Designing a minibinder for a Bacteroidota ECF sigma factor

The target is an ECF-type RNA polymerase sigma factor from Bacteroidota, a kind of protein that directs the polymerase to particular promoters. The binding site is a helical surface where aromatic side chains lie among lysines and aspartates.

The target sequence, possibly just one domain: MLRPLTEPIVCPPPENPLGLPDEKMLWQQFKNGSKQSFSALYKSHYAALYNYGCHLVRDKDLVKDSIHDLFFTLWKNRGQVTTPLSVRNYLFTAFKRKVIDLARQQGRFSDRYEESDFEIMRSPEYELIREQAREERDGQLQRALNGLTKRQREAIYLRYFENMTYPELASVLECDVNSVYVLMSRAMEALRRSFCPLIILACLHWSMAGRHWVD

The starting 92-residue minibinder: MSIVEFLVAMVKNGGNEKDALKIILLAIELLDNPDDEELIEYAAKNMVEFQKRTGSHKYSKKEFIEMLREVLENEEEREKLSQFLDELLDEL

In silico complex, binder last:
């Protein structure tokens, strides 16, 4: 039985006229106190949050602490949270805020994610591409990527690694959608000056197969 | 004492819901990723800290690692742990 009245005032288009997406159903059950649904949400999102967090900060324990603090907060406040349009997008947005907050509590006075570069080029699959391209092309690609801001690299990761839409990127990056269009356009323009856009996208998609960028 | 008995003690005697939920969720993730040495070490580190908060010093980090590996290497023990974690989570 579909429960459309449990959705927020911003209604997504129906994906299936016979029911809600499985993730939204898990979210609603978790809100109603289902510990099994809560555990399923945790399991289904852990790897993606961990991988993203490892690109934000170098301290892997901080990443794990942030995931668990996020899910504890969700459980404690389960009666008060709304049903988001995208559970994944909500979790990424909340997770990033938790990482920043914990980094500030544990570290110096600066924003911890500013101390580490968001590095696309450290995945095992990128190392394979680098080997095939040899040192001359690796140097050009590395220089092009290093010419991007940290925010531009993060946007590229979320877009191509996590397959987020531009509205979802806007939520995680805490800006409006028009700003995401400009950010992505400038990032791709800078990369295009050194490489064909199809080659850039192929390299990024190839690197995404590894799921890890920090190693 | 077994890892299951330790988890029971943590849930029932820990007094800190955040710690209990953390260790339960870590165990759930380890059952899906039994060879993740980094996660095993992180879980053992947290078990030492949880143990200290209950006033106990019964097991070292190395002993928790060994206990975790023994459970994770044995399919029957993994199944028993999985069923027990579902019961423990229901008690929170």
């Amino acid at each position: 039985m579909l429960r459309p009245l449990t959705e927020p005032i911003v209604c997504p288009p129906p994906e299936n006229p016979l029911g809600l997406p499985d993730e939204k159903m898990l979210w609603q059950q978790f809100k109603n106190g289902s510990k099994q649904s809560f555990s399923a949400l945790y399991k289904s999102h852990y790897a993606a949050l961990y991988n993203y967090g490892c690109h934000l900060v170098r301290d892997k324990d901080l990443v794990k602490d942030s995931i668990h603090d996020l899910f504890f907060t969700l459980w404690k406040n389960r009666g008060q949270v709304t049903t988001p349009l995208s559970v994944r997008n909500y979790l990424f947005t909340a997770f990033k805020r938790k990482v920043i907050d914990l980094a500030r509590q544990q570290g110096r006075f600066s924003d911890r994610y500013e101390e580490s570069d968001f590095e696309i080029m450290r995945s095992p699959e990128y190392e394979l591409i680098r080997e095939q391209a040899r040192e001359e092309r690796d140097g050009q690609l590395q220089r092009a990527l290093n010419g991007l801001t940290k925010r531009q690299r993060e946007a590229i990761y979320l877009r191509y690694f996590e397959n987020m839409t531009y509205p979802e990127l806007a939520s995680v990056l805490e800006c409006d959608v028009n700003s995401v269009y400009v950010l992505m356009s400038r990032a791709m323009e800078a990369l295009r000056r050194s490489f064909c856009p199809l080659i850039i996208l192929a390299c990024l998609h190839w690197s995404m197969a590894g799921r890890h960028w920090v190693d | 004492m077994s890892i299951v008995e330790f988890l029971v003690a943590m849930v029932k005697n820990g007094g800190n819901e955040k710690d209990a939920l953390k260790i339960i969720l870590l165990a759930i993730e380890l059952l899906d990723n039994p060879d993740d040495e980094e996660l095993i070490e992180y879980a053992a580190k947290n078990m030492v800290e949880f143990q200290k908060r209950t006033g106990s010093h019964k097991y070292s980090k190395k002993e928790f690692i060994e206990m975790l590996r023994e459970v994770l290497e044995n399919e029957e023990e993994r199944e028993k742990l999985s069923q027990f974690l579902d019961e423990l989570l229901d008690e929170l």

All structures and outcomes here are computed rather than measured. Each mutant is built on, and compared with, the current lead, initially the starting design. Mutations always refer to the binder.

Mutant 1. p.Glu38Leu replaces a helix 3 glutamate that forms salt bridges with target Lys60 and Lys64. The mutation weakens predicted binding, and the mutant cannot be placed reliably on the target. Leucine probably suffers from having no charge to offer those lysines.

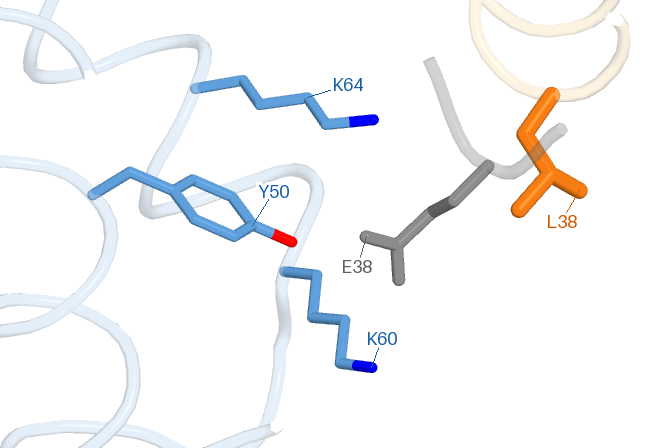
p.Glu38Leu beside target Tyr50, Lys60 and Lys64, with the old side chain in gray, the new one in orange and target residues in blue. The close-ups each come from a single predicted structure, whose polar contacts are dashed; the text goes by what most predictions agree on, which may be fewer bonds.

Mutant 2. p.Lys22Tyr + p.Lys45Asn changes two lysines: Lys22 pairs with target Asp65 and rests against His68, while Lys45 pairs with target Asp61. Adding these mutations should make binding weaker. No dependable pose emerges. Removing positive charges opposite the aspartates is a plausible cause, though either mutation could be responsible.

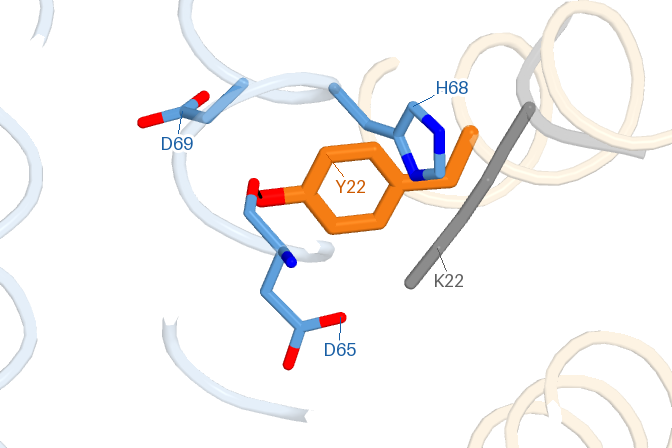
p.Lys22Tyr with target Asp65, His68 and Asp69.

Mutant 3. p.Leu21Met + p.Glu87Lys alters a helix 2 leucine lying against target Phe38 and Phe72, and a helix 5 glutamate with no lasting target contact. The binder is predicted to hold on more tightly, and this becomes the current lead. Met21 keeps both phenylalanines and also reaches target Trp75, while Lys87 stays unengaged. Nearby, binder Glu29 gains a hydrogen bond to target Tyr42, but binder Glu38 loses its bridge to Lys64. Methionine's flexible reach may suit the aromatic patch, although its effect is not isolated.

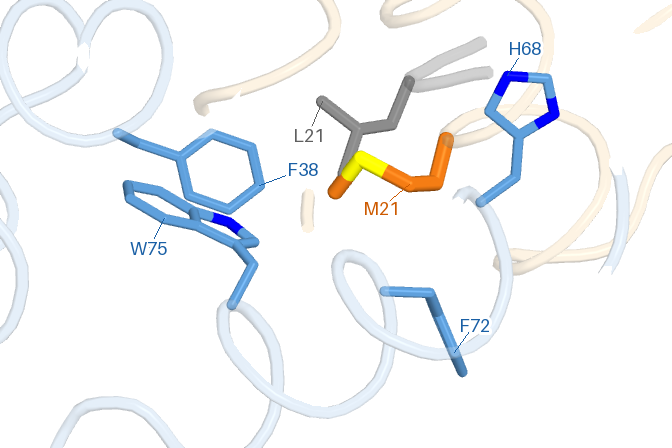
p.Leu21Met with target Phe38, His68, Phe72 and Trp75.

Mutant 4. p.Leu25Tyr + p.Lys45Glu changes a helix 2 leucine touching target Tyr42 and His68, and the lysine paired with target Asp61. The modelled binder binds far more weakly, with no trustworthy pose. Tyrosine may crowd the leucine's space, and glutamate may repel Asp61.

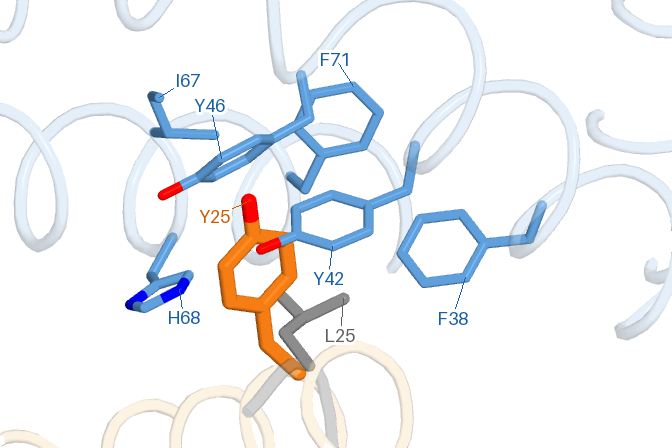
p.Leu25Tyr, overlaid on the earlier design's pose, with target Phe38, Tyr42, Tyr46, Ile67, His68 and Phe71.

Mutant 5. p.Lys18Asn + p.Leu25Asn replaces the same leucine and a helix 2 lysine that bridges to target Asp69 and lies against Phe72. For predicted binding, the pair is very harmful, and the binder's placement becomes uncertain. Short, polar asparagine presumably supplies neither the lysine's charge nor the leucine's hydrophobic surface.

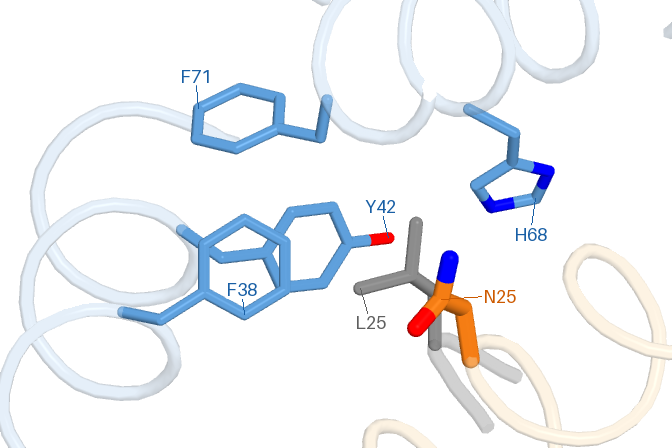
p.Leu25Asn, overlaid on the earlier design's pose, with target Phe38, Tyr42, His68 and Phe71.

Mutant 6. In p.Asp32Lys + p.Tyr42Met, the original aspartate pairs with target Lys43. The binder's Tyr42, on helix 3, touches target Asp61, Lys64 and His68 and hydrogen bonds to Asp65. Affinity is expected to fall sharply. There is no reliable complex to inspect, but facing lysine with lysine and losing the tyrosine hydroxyl could both hurt.

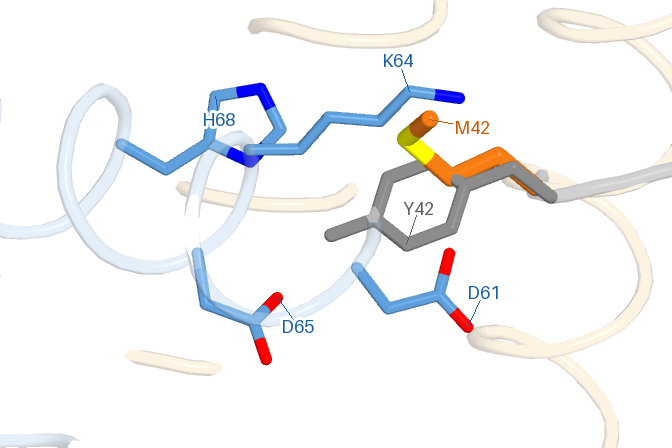
p.Tyr42Met, overlaid on the earlier design's pose, with target Asp61, Lys64, Asp65 and His68.

Mutant 7. p.Glu29His replaces a helix 2 glutamate that hydrogen bonds to target Tyr42 and His68 and lies against target Tyr42 and Tyr46. It greatly improves predicted binding and becomes the current lead. His29 gives up the His68 bond but keeps its interactions with the tyrosines. Binder Glu38 regains its Lys64 bridge and bonds to target Tyr50, and binder Tyr42 bonds to the Asp65 backbone, while helix 5 sheds some contacts. A ring may fit these tyrosines better than a carboxylate, helping helix 3 settle.

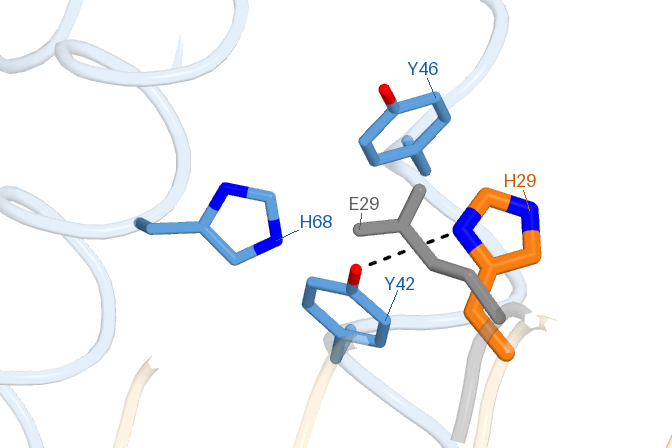
p.Glu29His with target Tyr42, Tyr46 and His68.

Mutant 8. p.Met21Gly + p.Leu39Asn changes the methionine on target Phe38, Phe72 and Trp75, and a helix 3 leucine that grazes target Tyr46 and Lys64. Together they should make binding weaker. Gly21 only brushes Phe72, while Asn39 hydrogen bonds to Lys64 and binder Leu25 picks up target Phe71 and Phe72. Those gains apparently cannot replace the methionine, and glycine may also destabilize the helix.

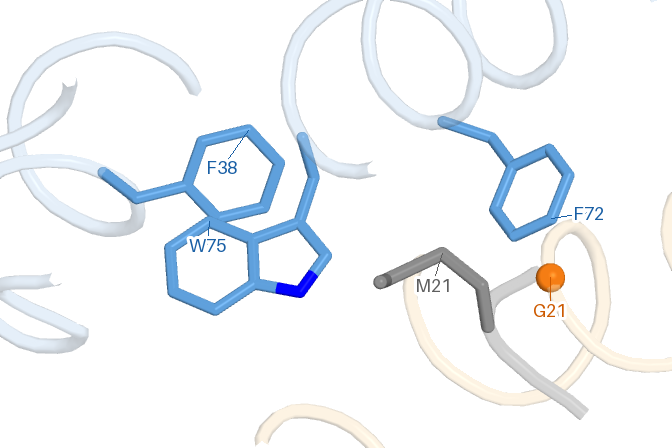
p.Met21Gly with target Phe38, Phe72 and Trp75.

Mutant 9. p.Asp32Ala removes the helix 2 carboxylate paired with target Lys43. The binder is predicted to hold on more loosely than the current lead. Alanine hardly reaches the lysine, which suggests that the salt bridge contributes.

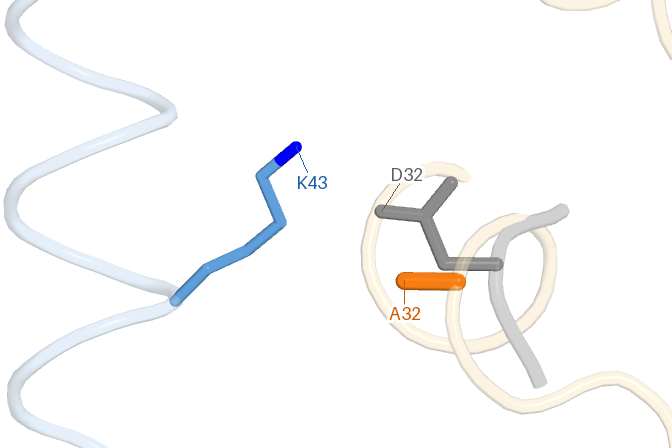
p.Asp32Ala with target Lys43.

Mutant 10. p.Glu38Tyr replaces the glutamate now hydrogen bonded to target Tyr50 and paired with Lys64. In the model, this binder binds far more weakly. The tyrosine finds no steady partner. As with leucine, the missing negative charge is the likely problem.

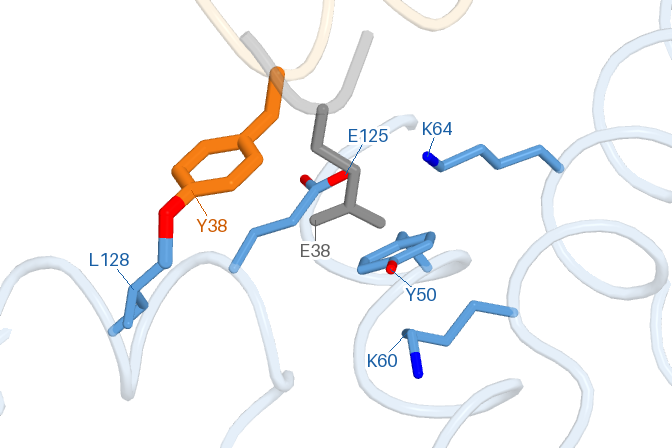
p.Glu38Tyr with target Tyr50, Lys60, Lys64, Glu125 and Leu128.

Mutant 11. p.Leu92Ile changes the binder's last residue, which lightly touches target Trp75. For predicted binding, it is inconsequential, and the current lead stays. Isoleucine makes the same glancing contact, so its different branching probably matters little.

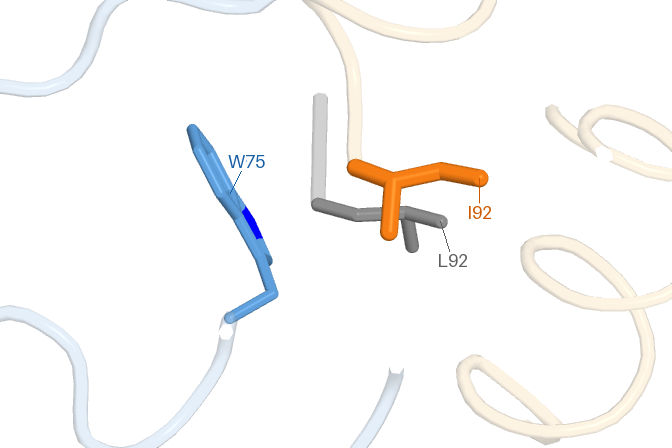
p.Leu92Ile with target Trp75.

Mutant 12. p.Tyr42Arg replaces the binder tyrosine that lies against target Asp61 and Lys64 and hydrogen bonds to Asp65's side chain and backbone. Affinity is expected to drop steeply. Arginine loses those bonds and puts positive charge beside Lys64, while binder Glu38 loses its links to Tyr50 and Lys64. Despite the nearby aspartates, this spot seems to prefer a neutral ring with a hydroxyl.

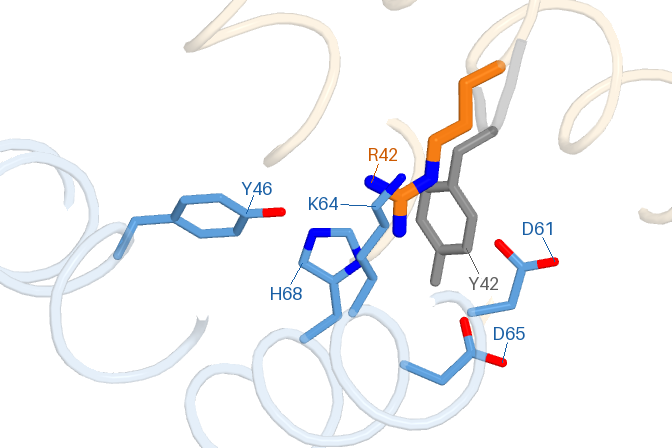
p.Tyr42Arg with target Tyr46, Asp61, Lys64, Asp65 and His68.

Mutant 13. p.Glu17Ala shortens a helix 2 residue that touches target Phe72 and bridges to Lys76. It has essentially no effect on predicted binding and is not kept. Alanine still touches Phe72, and the lost bridge, possibly well exposed to water, appears dispensable.

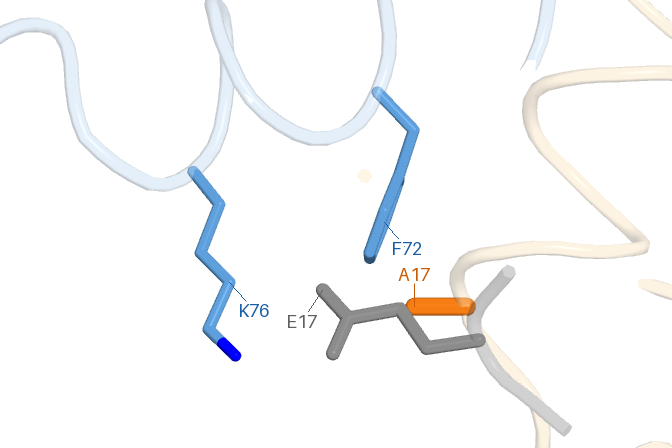
p.Glu17Ala with target Phe72 and Lys76.

Mutant 14. p.Leu25Val + p.Tyr42Phe trims the leucine against target Phe38, Tyr42 and His68, and removes the hydroxyl from the binder tyrosine bonded to target Asp65. These mutations should make binding much weaker. The pose becomes unreliable. Valine may fall short of the target's rings, and phenylalanine's side chain cannot make the hydroxyl's bonds, but their effects cannot be separated.

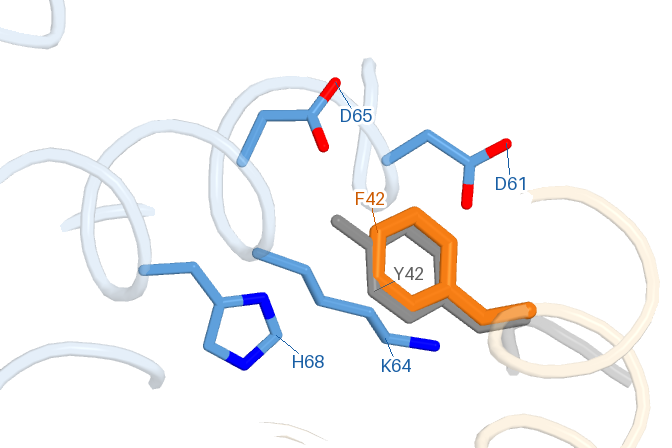
p.Tyr42Phe with target Asp61, Lys64, Asp65 and His68.

Mutant 15. p.Ile28Glu replaces a helix 2 isoleucine resting against target Lys43. The binder is predicted to hold on about as tightly as the current lead, which stays. Glutamate hydrogen bonds to target Ser39 rather than pairing with the lysine, and binder Leu25 loses touch with His68. Gains and losses may cancel.

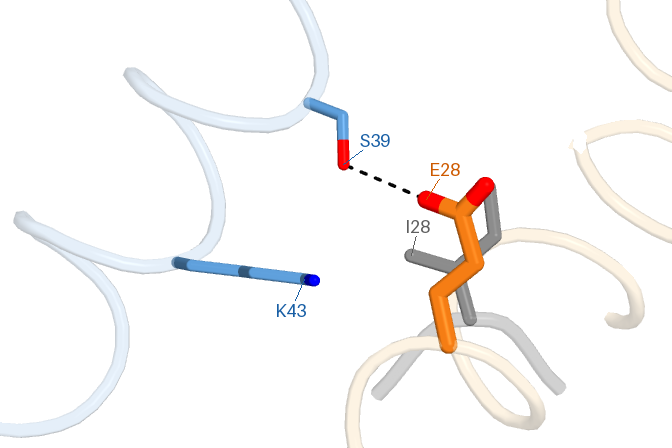
p.Ile28Glu with target Ser39 and Lys43.

Mutant 16. p.Ile28Leu + p.Leu39Thr changes that same isoleucine and the leucine skimming target Tyr46 and Lys64. The modelled binder binds more strongly and becomes the current lead. Both new residues keep their predecessors' contacts, so these do not explain the gain. Elsewhere, binder Glu38 adds a bridge to target Lys60, and the backbones of binder Leu89 and Asp90 bond to target Lys35, hinting at a small shift in seating.

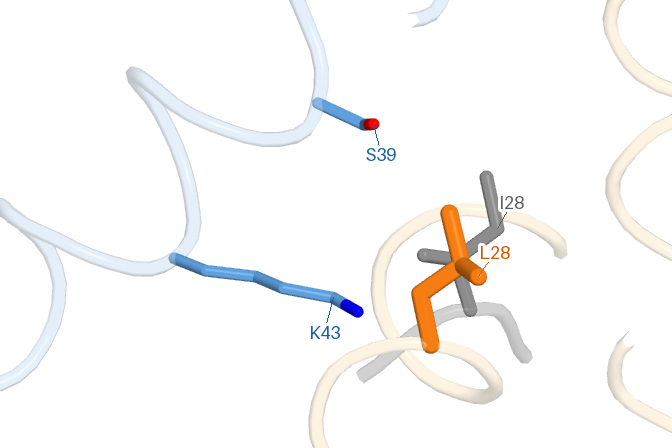
p.Ile28Leu with target Ser39 and Lys43.

The best design overall is mutant 16, carrying p.Leu21Met + p.Ile28Leu + p.Glu29His + p.Leu39Thr + p.Glu87Lys. Its interface is confidently modelled, and its predicted binding is far better than the starting design's.

The final sequence: MSIVEFLVAMVKNGGNEKDAMKIILLALHLLDNPDDEETIEYAAKNMVEFQKRTGSHKYSKKEFIEMLREVLENEEEREKLSQFLDKLLDEL

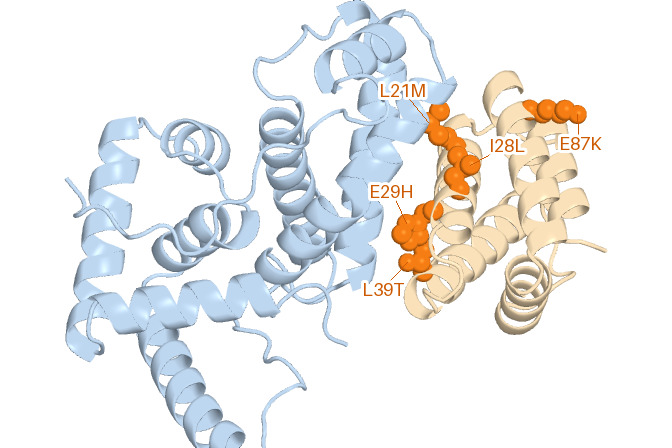
The final complex, with the target in pale blue, the binder in pale orange and side chains that differ from the start as orange spheres.

For this target, the predictions favor a helix 2 that covers the aromatic surface: methionine at binder position 21 against target Phe38, Phe72 and Trp75, leucine at 25 against target Phe38, Tyr42 and His68, and histidine at 29 against target Tyr42 and Tyr46. On helix 3, they favor tyrosine at binder position 42, bonded to target Asp65.

Around these, they favor complementary charges: binder Asp32 opposite target Lys43, Glu38 opposite Lys60 and Lys64, and binder lysines 18, 22 and 45 opposite target Asp69, Asp65 and Asp61, respectively. The evidence for those lysines, Met21 and Leu25 comes only from paired mutations. Binder positions 17, 28 and 92 appear more forgiving.

The predictions argue against removing the acids at binder positions 32 and 38, placing positive charge beside target Lys64 and, less certainly, stripping the side chain at 21 or changing the size or polarity of Leu25.